# Refining an antibody Fv against a Micromonospora flavin reductase

The target is a protein annotated as a flavin reductase from Micromonospora, possibly a single domain of it.

Target sequence: MTRDRPRAGAPHGPDRPSWRCRACAHPWPCGPAKLDLVRTYAGDPVGLCVYLCAQLHDAVADLCAADPAGQPDAGALFTRFIGWALRRRD

Starting antibody Fv: VH: QVQLVQSGAEVKKPGSSVKVSCKASGGTFSSYTINWVRQAPGQGLEWMGGIYPGTGTTNYAQKFQGRVTITADKSTSTAYMELSSLRSEDTAVYYCAREIPSTISSTTAMDVWGQGTTVTVSS VL: QSVLTQPPSASGTPGQRVTISCSGSSSNIGLNDVNWYQQLPGTAPKLLIYDDNKRPSGVPDRFSGSKSGTSASLAISGLQSEDEADYYCAADDSEPPSIVFGGGIKLTVL

Predicted complex (target, then binder):
Amino acid sequence: MTRDRPRAGAPHGPDRPSWRCRACAHPWPCGPAKLDLVRTYAGDPVGLCVYLCAQLHDAVADLCAADPAGQPDAGALFTRFIGWALRRRD
Amino acid sequence: QVQLVQSGAEVKKPGSSVKVSCKASGGTFSSYTINWVRQAPGQGLEWMGGIYPGTGTTNYAQKFQGRVTITADKSTSTAYMELSSLRSEDTAVYYCAREIPSTISSTTAMDVWGQGTTVTVSS
Amino acid sequence: QSVLTQPPSASGTPGQRVTISCSGSSSNIGLNDVNWYQQLPGTAPKLLIYDDNKRPSGVPDRFSGSKSGTSASLAISGLQSEDEADYYCAADDSEPPSIVFGGGIKLTVL
Repeated sequence: MTRDRPRAGAPHGPDRPSWRCRACAHPWPCGPAKLDLVRTYAGDPVGLCVYLCAQLHDAVADLCAADPAGQPDAGALFTRFIGWALRRRD
Repeated sequence: QVQLVQSGAEVKKPGSSVKVSCKASGGTFSSYTINWVRQAPGQGLEWMGGIYPGTGTTNYAQKFQGRVTITADKSTSTAYMELSSLRSEDTAVYYCAREIPSTISSTTAMDVWGQGTTVTVSS
Repeated sequence: QSVLTQPPSASGTPGQRVTISCSGSSSNIGLNDVNWYQQLPGTAPKLLIYDDNKRPSGVPDRFSGSKSGTSASLAISGLQSEDEADYYCAADDSEPPSIVFGGGIKLTVL
């Protein structure tokens, strides 16, 4: 069964290369984006994780390119993109 | 290291506007969000809105939508908050605060705060 | 009223462990990490805990945070007189998109 997925054109989508929400300036996924993703992937936690892993991959590439001297914290980025979705189930 | 220095105290009449400045030093001003938080005397903290200077994107608390304007000047590393149509209940200390870098946090925690600007609204 | 609920006050004696609570909803604490701020009298707030349980550099390990469901707790062990302050929990809210705070809790060290 095919589901509609959030796209870059959604109101609370990521602004690349900053990976902040284009609507509210918070780091993506912002609160509204998380809520939308939970609703879109209801009953499909594996699909949500796959989608978020793809976003994390692109975000790491963009953030490393934007600050080659900086070192993004891989644990923090995993928590930001993926961890919230895993912790939701308690 | 980032430091935020705010403009001085202001006394205003009802119906007027106030514009508070927040000058950042250290770090890259365009790379983090600046939030504005106020605190009325004896009261708690209240988020008003914020700006990401890198794109100019703003977000406003619903309560202040239409009365607050948040701007940033990248050339001077200064953020501004302007609150219009002032009322006596707008008497408060107004803080600017930087969001912790999103590459080391999964949240919008504010790790650097300005000293606060007291705005008094009285006749 | 504050979106997040905290008791208005708490007290303890030096050396005691105190726990400060914060209650929210599925749209804020349920989806988003909790941050804690300490505000000493006459000063700006200071970040004490972020991402539910992480301490910024310079914050002693006697401060700890935890979260379960839509509730969060700040624990302070080895209570000291300088811990007398107001403590605020905070989180993003998804509906409406915002940053929300608890009403604050005044901690008195007896």

The site combines loops around R20 to P27 and Q71 to D73 with helices that carry both hydrophobic residues (L35, L63, L77, W84) and basic ones (K34, R39, R80, R87). Target residues have no prefix, while H: and L: mark the antibody's heavy and light chains, each numbered sequentially.

All structures and outcomes here are computed predictions, with no measured affinities to back them. Each mutant is built on, and compared with, the best design so far, called the parent.

## 1. H:T57I

H:T57I leaves the score essentially level, so the parent stays. In CDR-H2, threonine rests against A25, and isoleucine extends that contact to R22 and C24. Touching more of this loop brings no clear predicted benefit.

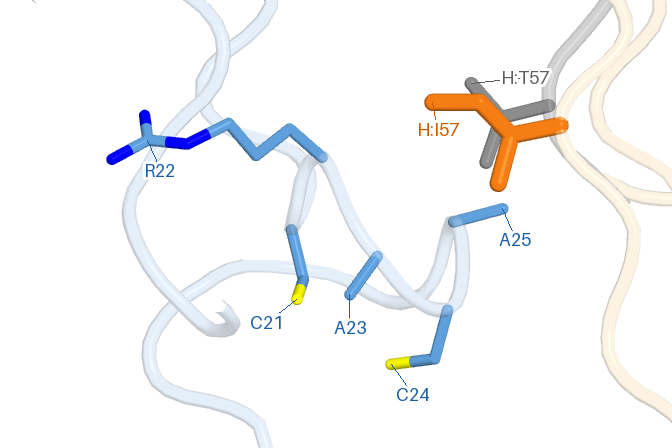
H:T57I beside target residues C21 to A25, with the old side chain gray, the new one orange and the target blue. Throughout, dashed lines are the polar contacts of just the one model drawn; the text counts only contacts that most of the models share.

## 2. H:Y52E and L:D52H

The pair H:Y52E and L:D52H is disfavored by the calculation. In the parent, H:Y52 of CDR-H2 lies against S18 and R20, while L:D52 of CDR-L2 grazes R87. The mutant cannot be placed reliably on the target, so its contacts are unknown. Losing the aromatic ring, or an acid near R87, could be responsible.

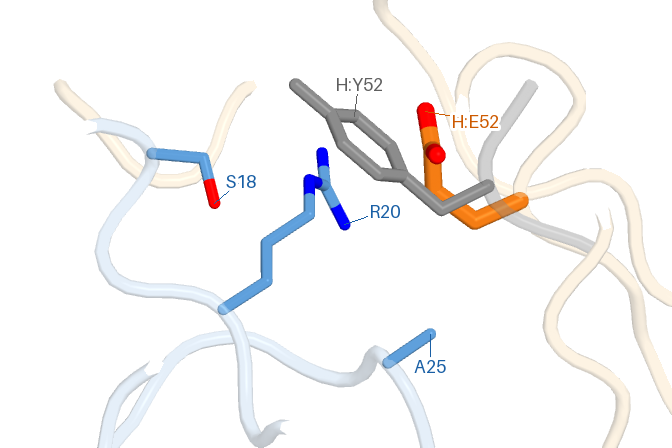
H:Y52E with target residues S18, R20 and A25.

## 3. L:S94T

L:S94T scores about the same as the parent and is not kept. This CDR-L3 serine sits against G31, P32 and L35 and hydrogen-bonds to the G31 backbone. Threonine keeps the packing without the bond, and CDR-H3 loses hydrogen bonds to H26 and D73. The bond to G31 therefore seems dispensable when a similar small residue fills the space.

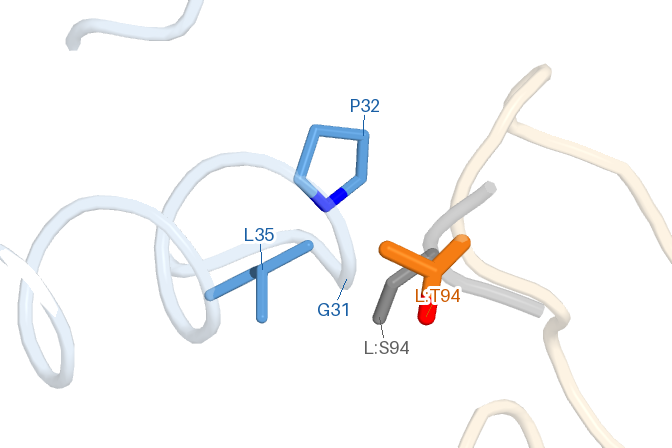
L:S94T with target residues G31, P32 and L35.

## 4. H:I104M

The calculation is indifferent to H:I104M, and isoleucine remains. At this CDR-H3 position it only brushes D73 and A76, whereas methionine settles against D73. A flexible hydrophobic chain probably earns little from lying beside an aspartate.

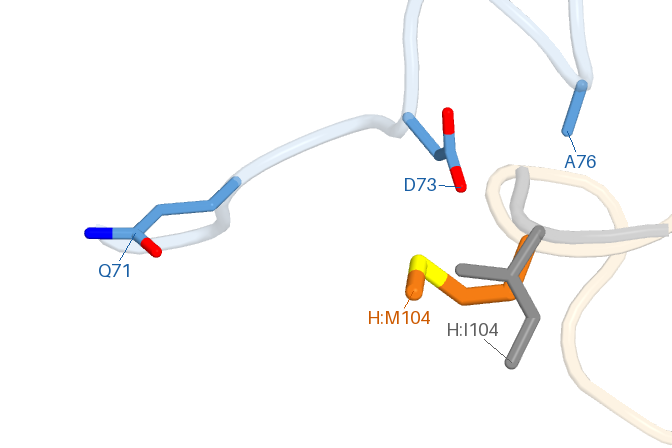
H:I104M with target residues Q71, D73 and A76.

## 5. L:P97Y

L:P97Y brings a predicted gain and becomes the parent. Proline in CDR-L3 contacts only P32. Tyrosine keeps that contact, reaches C24 and H26, and hydrogen-bonds to H26.

The neighbors adjust: H:N59 gives up its hydrogen bond to H26, and H:E99 packs against that histidine while L:I99 no longer does. The likely advantage is that a broad ring with a polar tip can span the target's loop and the adjacent helix.

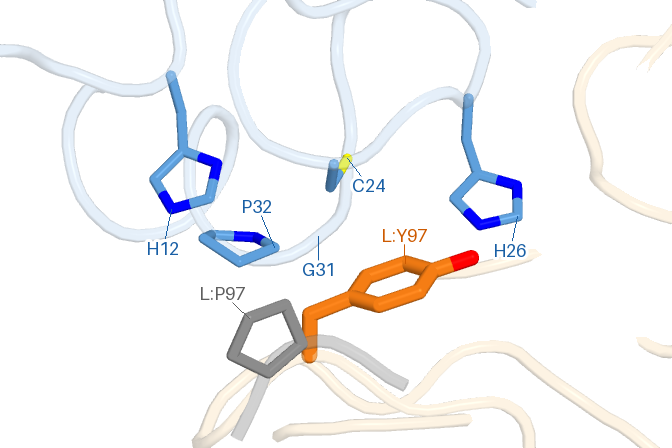
L:P97Y with target residues including C24, H26 and P32.

## 6. H:T108S

H:T108S is favored by the calculation and is carried forward. Removing a methyl group from this CDR-H3 residue reduces its packing against H26 to a glancing touch.

Elsewhere, the H:S31 backbone gains a hydrogen bond to R20, H:N59 gains one to the C24 backbone, and H:T57 meets C24. In exchange, H:E99 loses its salt bridge to R20 and hydrogen bond to H26, and H:T33 loses its bond to A25. A smaller residue may let the target loop settle differently, but this mixed trade does not clearly explain the gain.

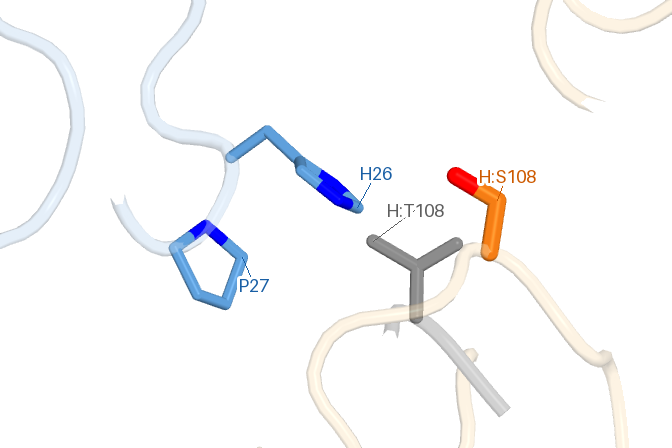
H:T108S with target residues H26 and P27.

## 7. H:S31L and L:E95Y

Combining H:S31L with L:E95Y gives a predicted loss. In CDR-H1, leucine preserves the hydrogen bond to R20, which comes from the antibody's backbone. In CDR-L3, glutamate packs against L35 and forms a salt bridge with R39, while tyrosine loses the bridge and hardly reaches L35. A backbone hydrogen bond from H:S106 to H26 also goes. The missing charge pair is a plausible cause, though neither edit is tested alone.

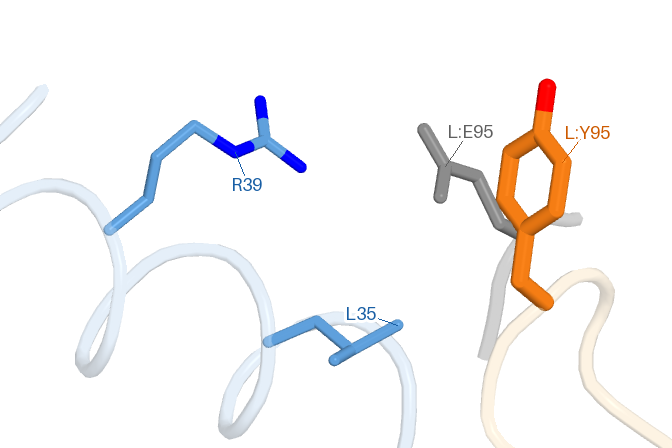
L:E95Y with target residues L35 and R39.

## 8. H:Y52L and L:S94A

With H:Y52L and L:S94A, the mutant is far inferior by the score. Leucine still touches R20 and A25, as tyrosine does. Alanine lies against G31, P32 and L35 but has no hydroxyl to bond with G31. Since L:S94T loses that bond harmlessly, suspicion falls on replacing a flat ring with a branched chain, although the two effects cannot be separated here.

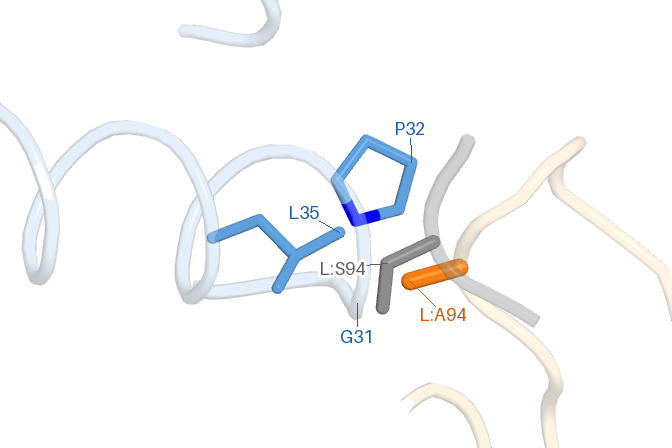
L:S94A with target residues G31, P32 and L35.

## 9. H:S108L and L:N32Q

The calculation disfavors H:S108L together with L:N32Q. Leucine packs against H26 and P27, where serine makes little contact. Glutamine in CDR-L1 keeps the hydrogen bond to K34 and adds packing there.

H:E99 regains its salt bridge to R20, but H:S106 loses its backbone bond to H26 and L:Y97 leaves C24. Bulk in place of H:S108 may displace more useful contacts, which would agree with serine outscoring threonine. The glutamine could also contribute.

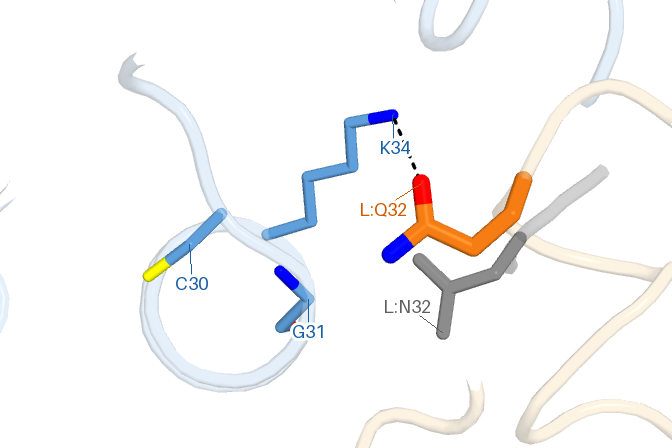
L:N32Q with target residues C30, G31 and K34.

## 10. H:Y52S

H:Y52S alone produces a large predicted loss. Serine still touches A25 but no longer reaches R20. Hydrogen bonds to A25, H26 and R80 appear elsewhere, while those from H:N59 to C24 and H:S106 to H26 vanish. An aromatic face is a good partner for arginine's flat, charged end, and a need for that ring would also fit the glutamate and leucine mutants.

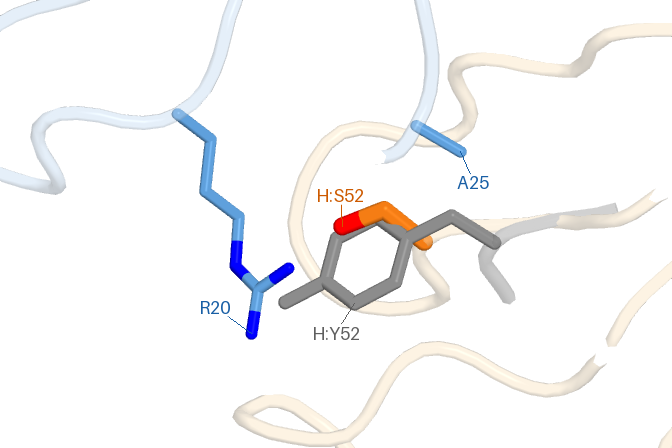
H:Y52S with target residues R20 and A25.

## 11. H:Y52F and H:I104F

The mutant carrying H:Y52F and H:I104F is superior by the score, and both edits enter the parent. H:F52 retains the contacts with R20 and A25, suggesting that the tyrosine hydroxyl is unnecessary.

H:I104 has no consistent contact in the outgoing parent. H:F104 nestles among L63, Q71, P72, D73 and L77, and its backbone hydrogen-bonds to R80. Covering this partly hydrophobic patch plausibly outweighs losing the H:S31 bond to R20 and the H:S102 contact with P27, though this mutant cannot divide the credit between its edits.

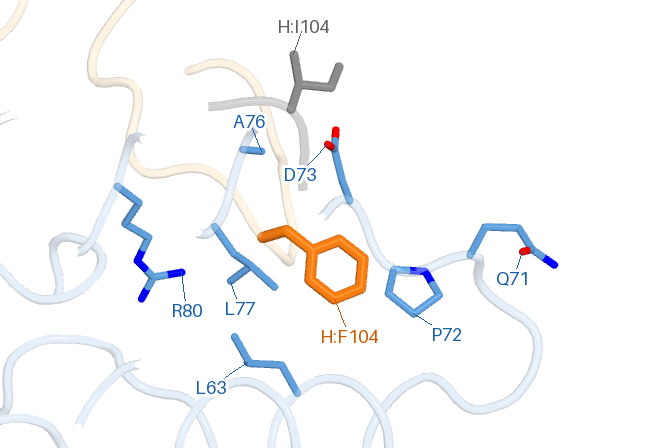
H:I104F, with the old binder overlaid on the new pose, among target residues including L63, P72, L77 and R80.

## 12. L:S94F

L:S94F is strongly disfavored by the calculation. Phenylalanine touches G31, P32 and L35 but forfeits serine's hydrogen bond to G31. Nearby, L:L31 trades L35 for R88, and L:Y97 loses C24 while gaining a bond to H26. Because threonine is tolerated without the G31 bond, the likelier problem is a ring too bulky for this spot.

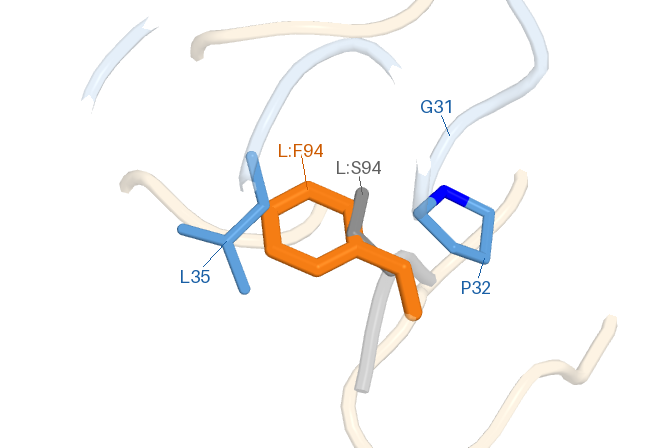
L:S94F with target residues G31, P32 and L35.

## 13. H:S105D

H:S105D makes no appreciable difference to the score and is set aside. Serine and aspartate at this CDR-H3 position both merely skim P27, A76 and R80, although H:S106 gains a hydrogen bond to H26. The added acid forms no salt bridge with R80, which may be why it achieves little.

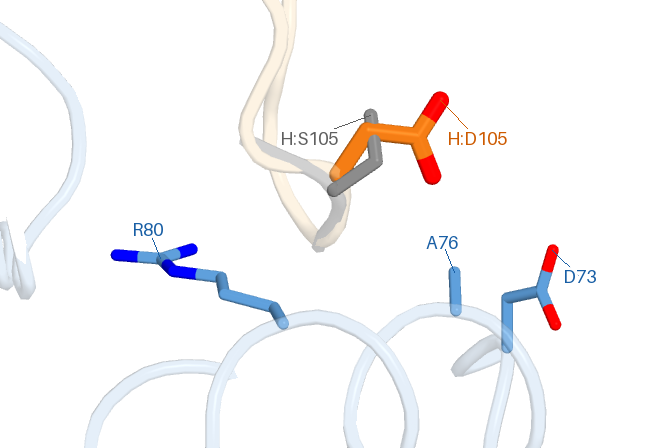
H:S105D with target residues D73, A76 and R80.

## 14. H:N59I and H:S105W

A predicted loss follows from H:N59I with H:S105W. Isoleucine in CDR-H2 stays against C24 but cannot reproduce asparagine's hydrogen bond to its backbone. Tryptophan, for all its size, packs only against A76, and L:L31 loses its packing with K34. Trading a polar bond for modest hydrophobic contact may be the cost, but either edit could be at fault.

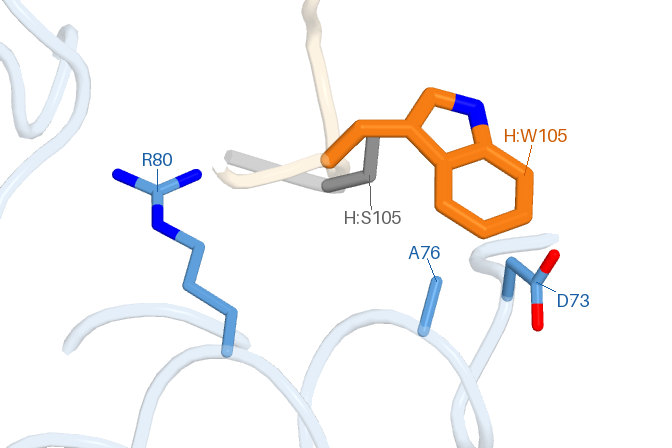
H:S105W with target residues D73, A76 and R80.

## 15. H:F104T

H:F104T is inferior by the score, so phenylalanine stays. Threonine only grazes D73 and A76, giving up the ring's broad packing and the backbone bond to R80. New hydrogen bonds from H:T33 to R20 and L:D92 to H26 do not make up the difference. This single edit supports the view that H:F104 contributes in its own right.

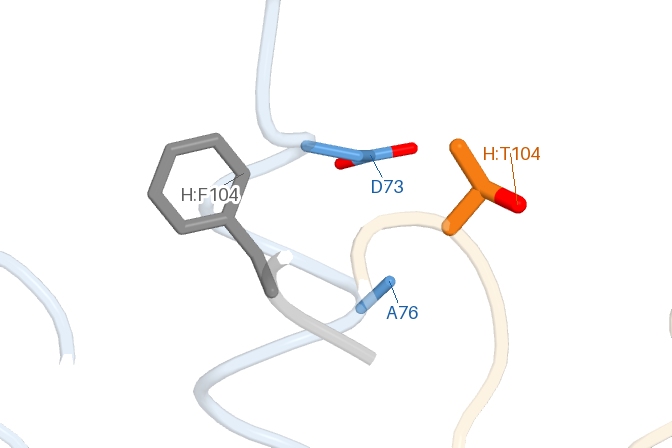
H:F104T, with the old binder overlaid on the new pose, beside target residues D73 and A76.

## The final design

The best design is mutant 11, which carries L:P97Y, H:T108S, H:Y52F and H:I104F. It is far superior to the start by the score, and its interface is predicted with confidence.

Final sequence: VH: QVQLVQSGAEVKKPGSSVKVSCKASGGTFSSYTINWVRQAPGQGLEWMGGIFPGTGTTNYAQKFQGRVTITADKSTSTAYMELSSLRSEDTAVYYCAREIPSTFSSTSAMDVWGQGTTVTVSS VL: QSVLTQPPSASGTPGQRVTISCSGSSSNIGLNDVNWYQQLPGTAPKLLIYDDNKRPSGVPDRFSGSKSGTSASLAISGLQSEDEADYYCAADDSEPYSIVFGGGIKLTVL

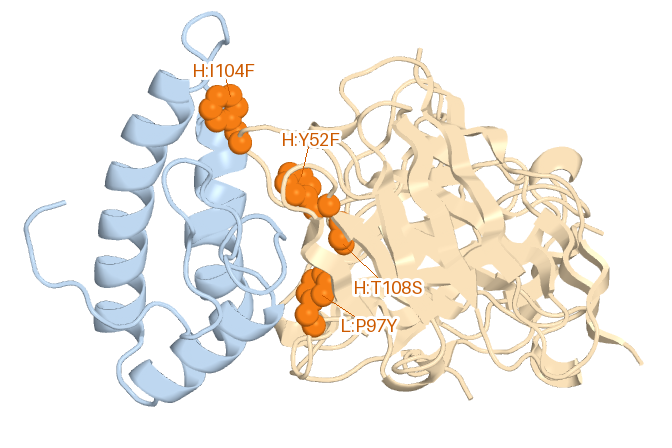
The final complex, with the target pale blue, the binder pale orange and side chains that differ from the start shown as orange spheres.

## What this target wants from a binder

The predictions favor well-placed aromatic rings: H:F104 on the patch around L63, P72 and L77, L:Y97 across C24, H26 and P32, and H:F52 or H:Y52 against R20 and A25. They favor small side chains at H:S108, near H26, and at L:S94, near G31, where threonine is also tolerated.

Polar contacts complete the modelled interface. L:E95 pairs with R39 and L:D33 with R87, while L:N32 hydrogen-bonds to K34, H:N59 to the C24 backbone and the H:S106 backbone to H26. None is probed by a single edit, but paired edits that remove L:E95 or H:N59 are disfavored, so both seem worth keeping.

The calculation argues most strongly against removing the ring beside R20 or placing a bulky one beside G31. Added contact alone does not assure a predicted gain, particularly when it disturbs neighboring interactions with C24 and H26.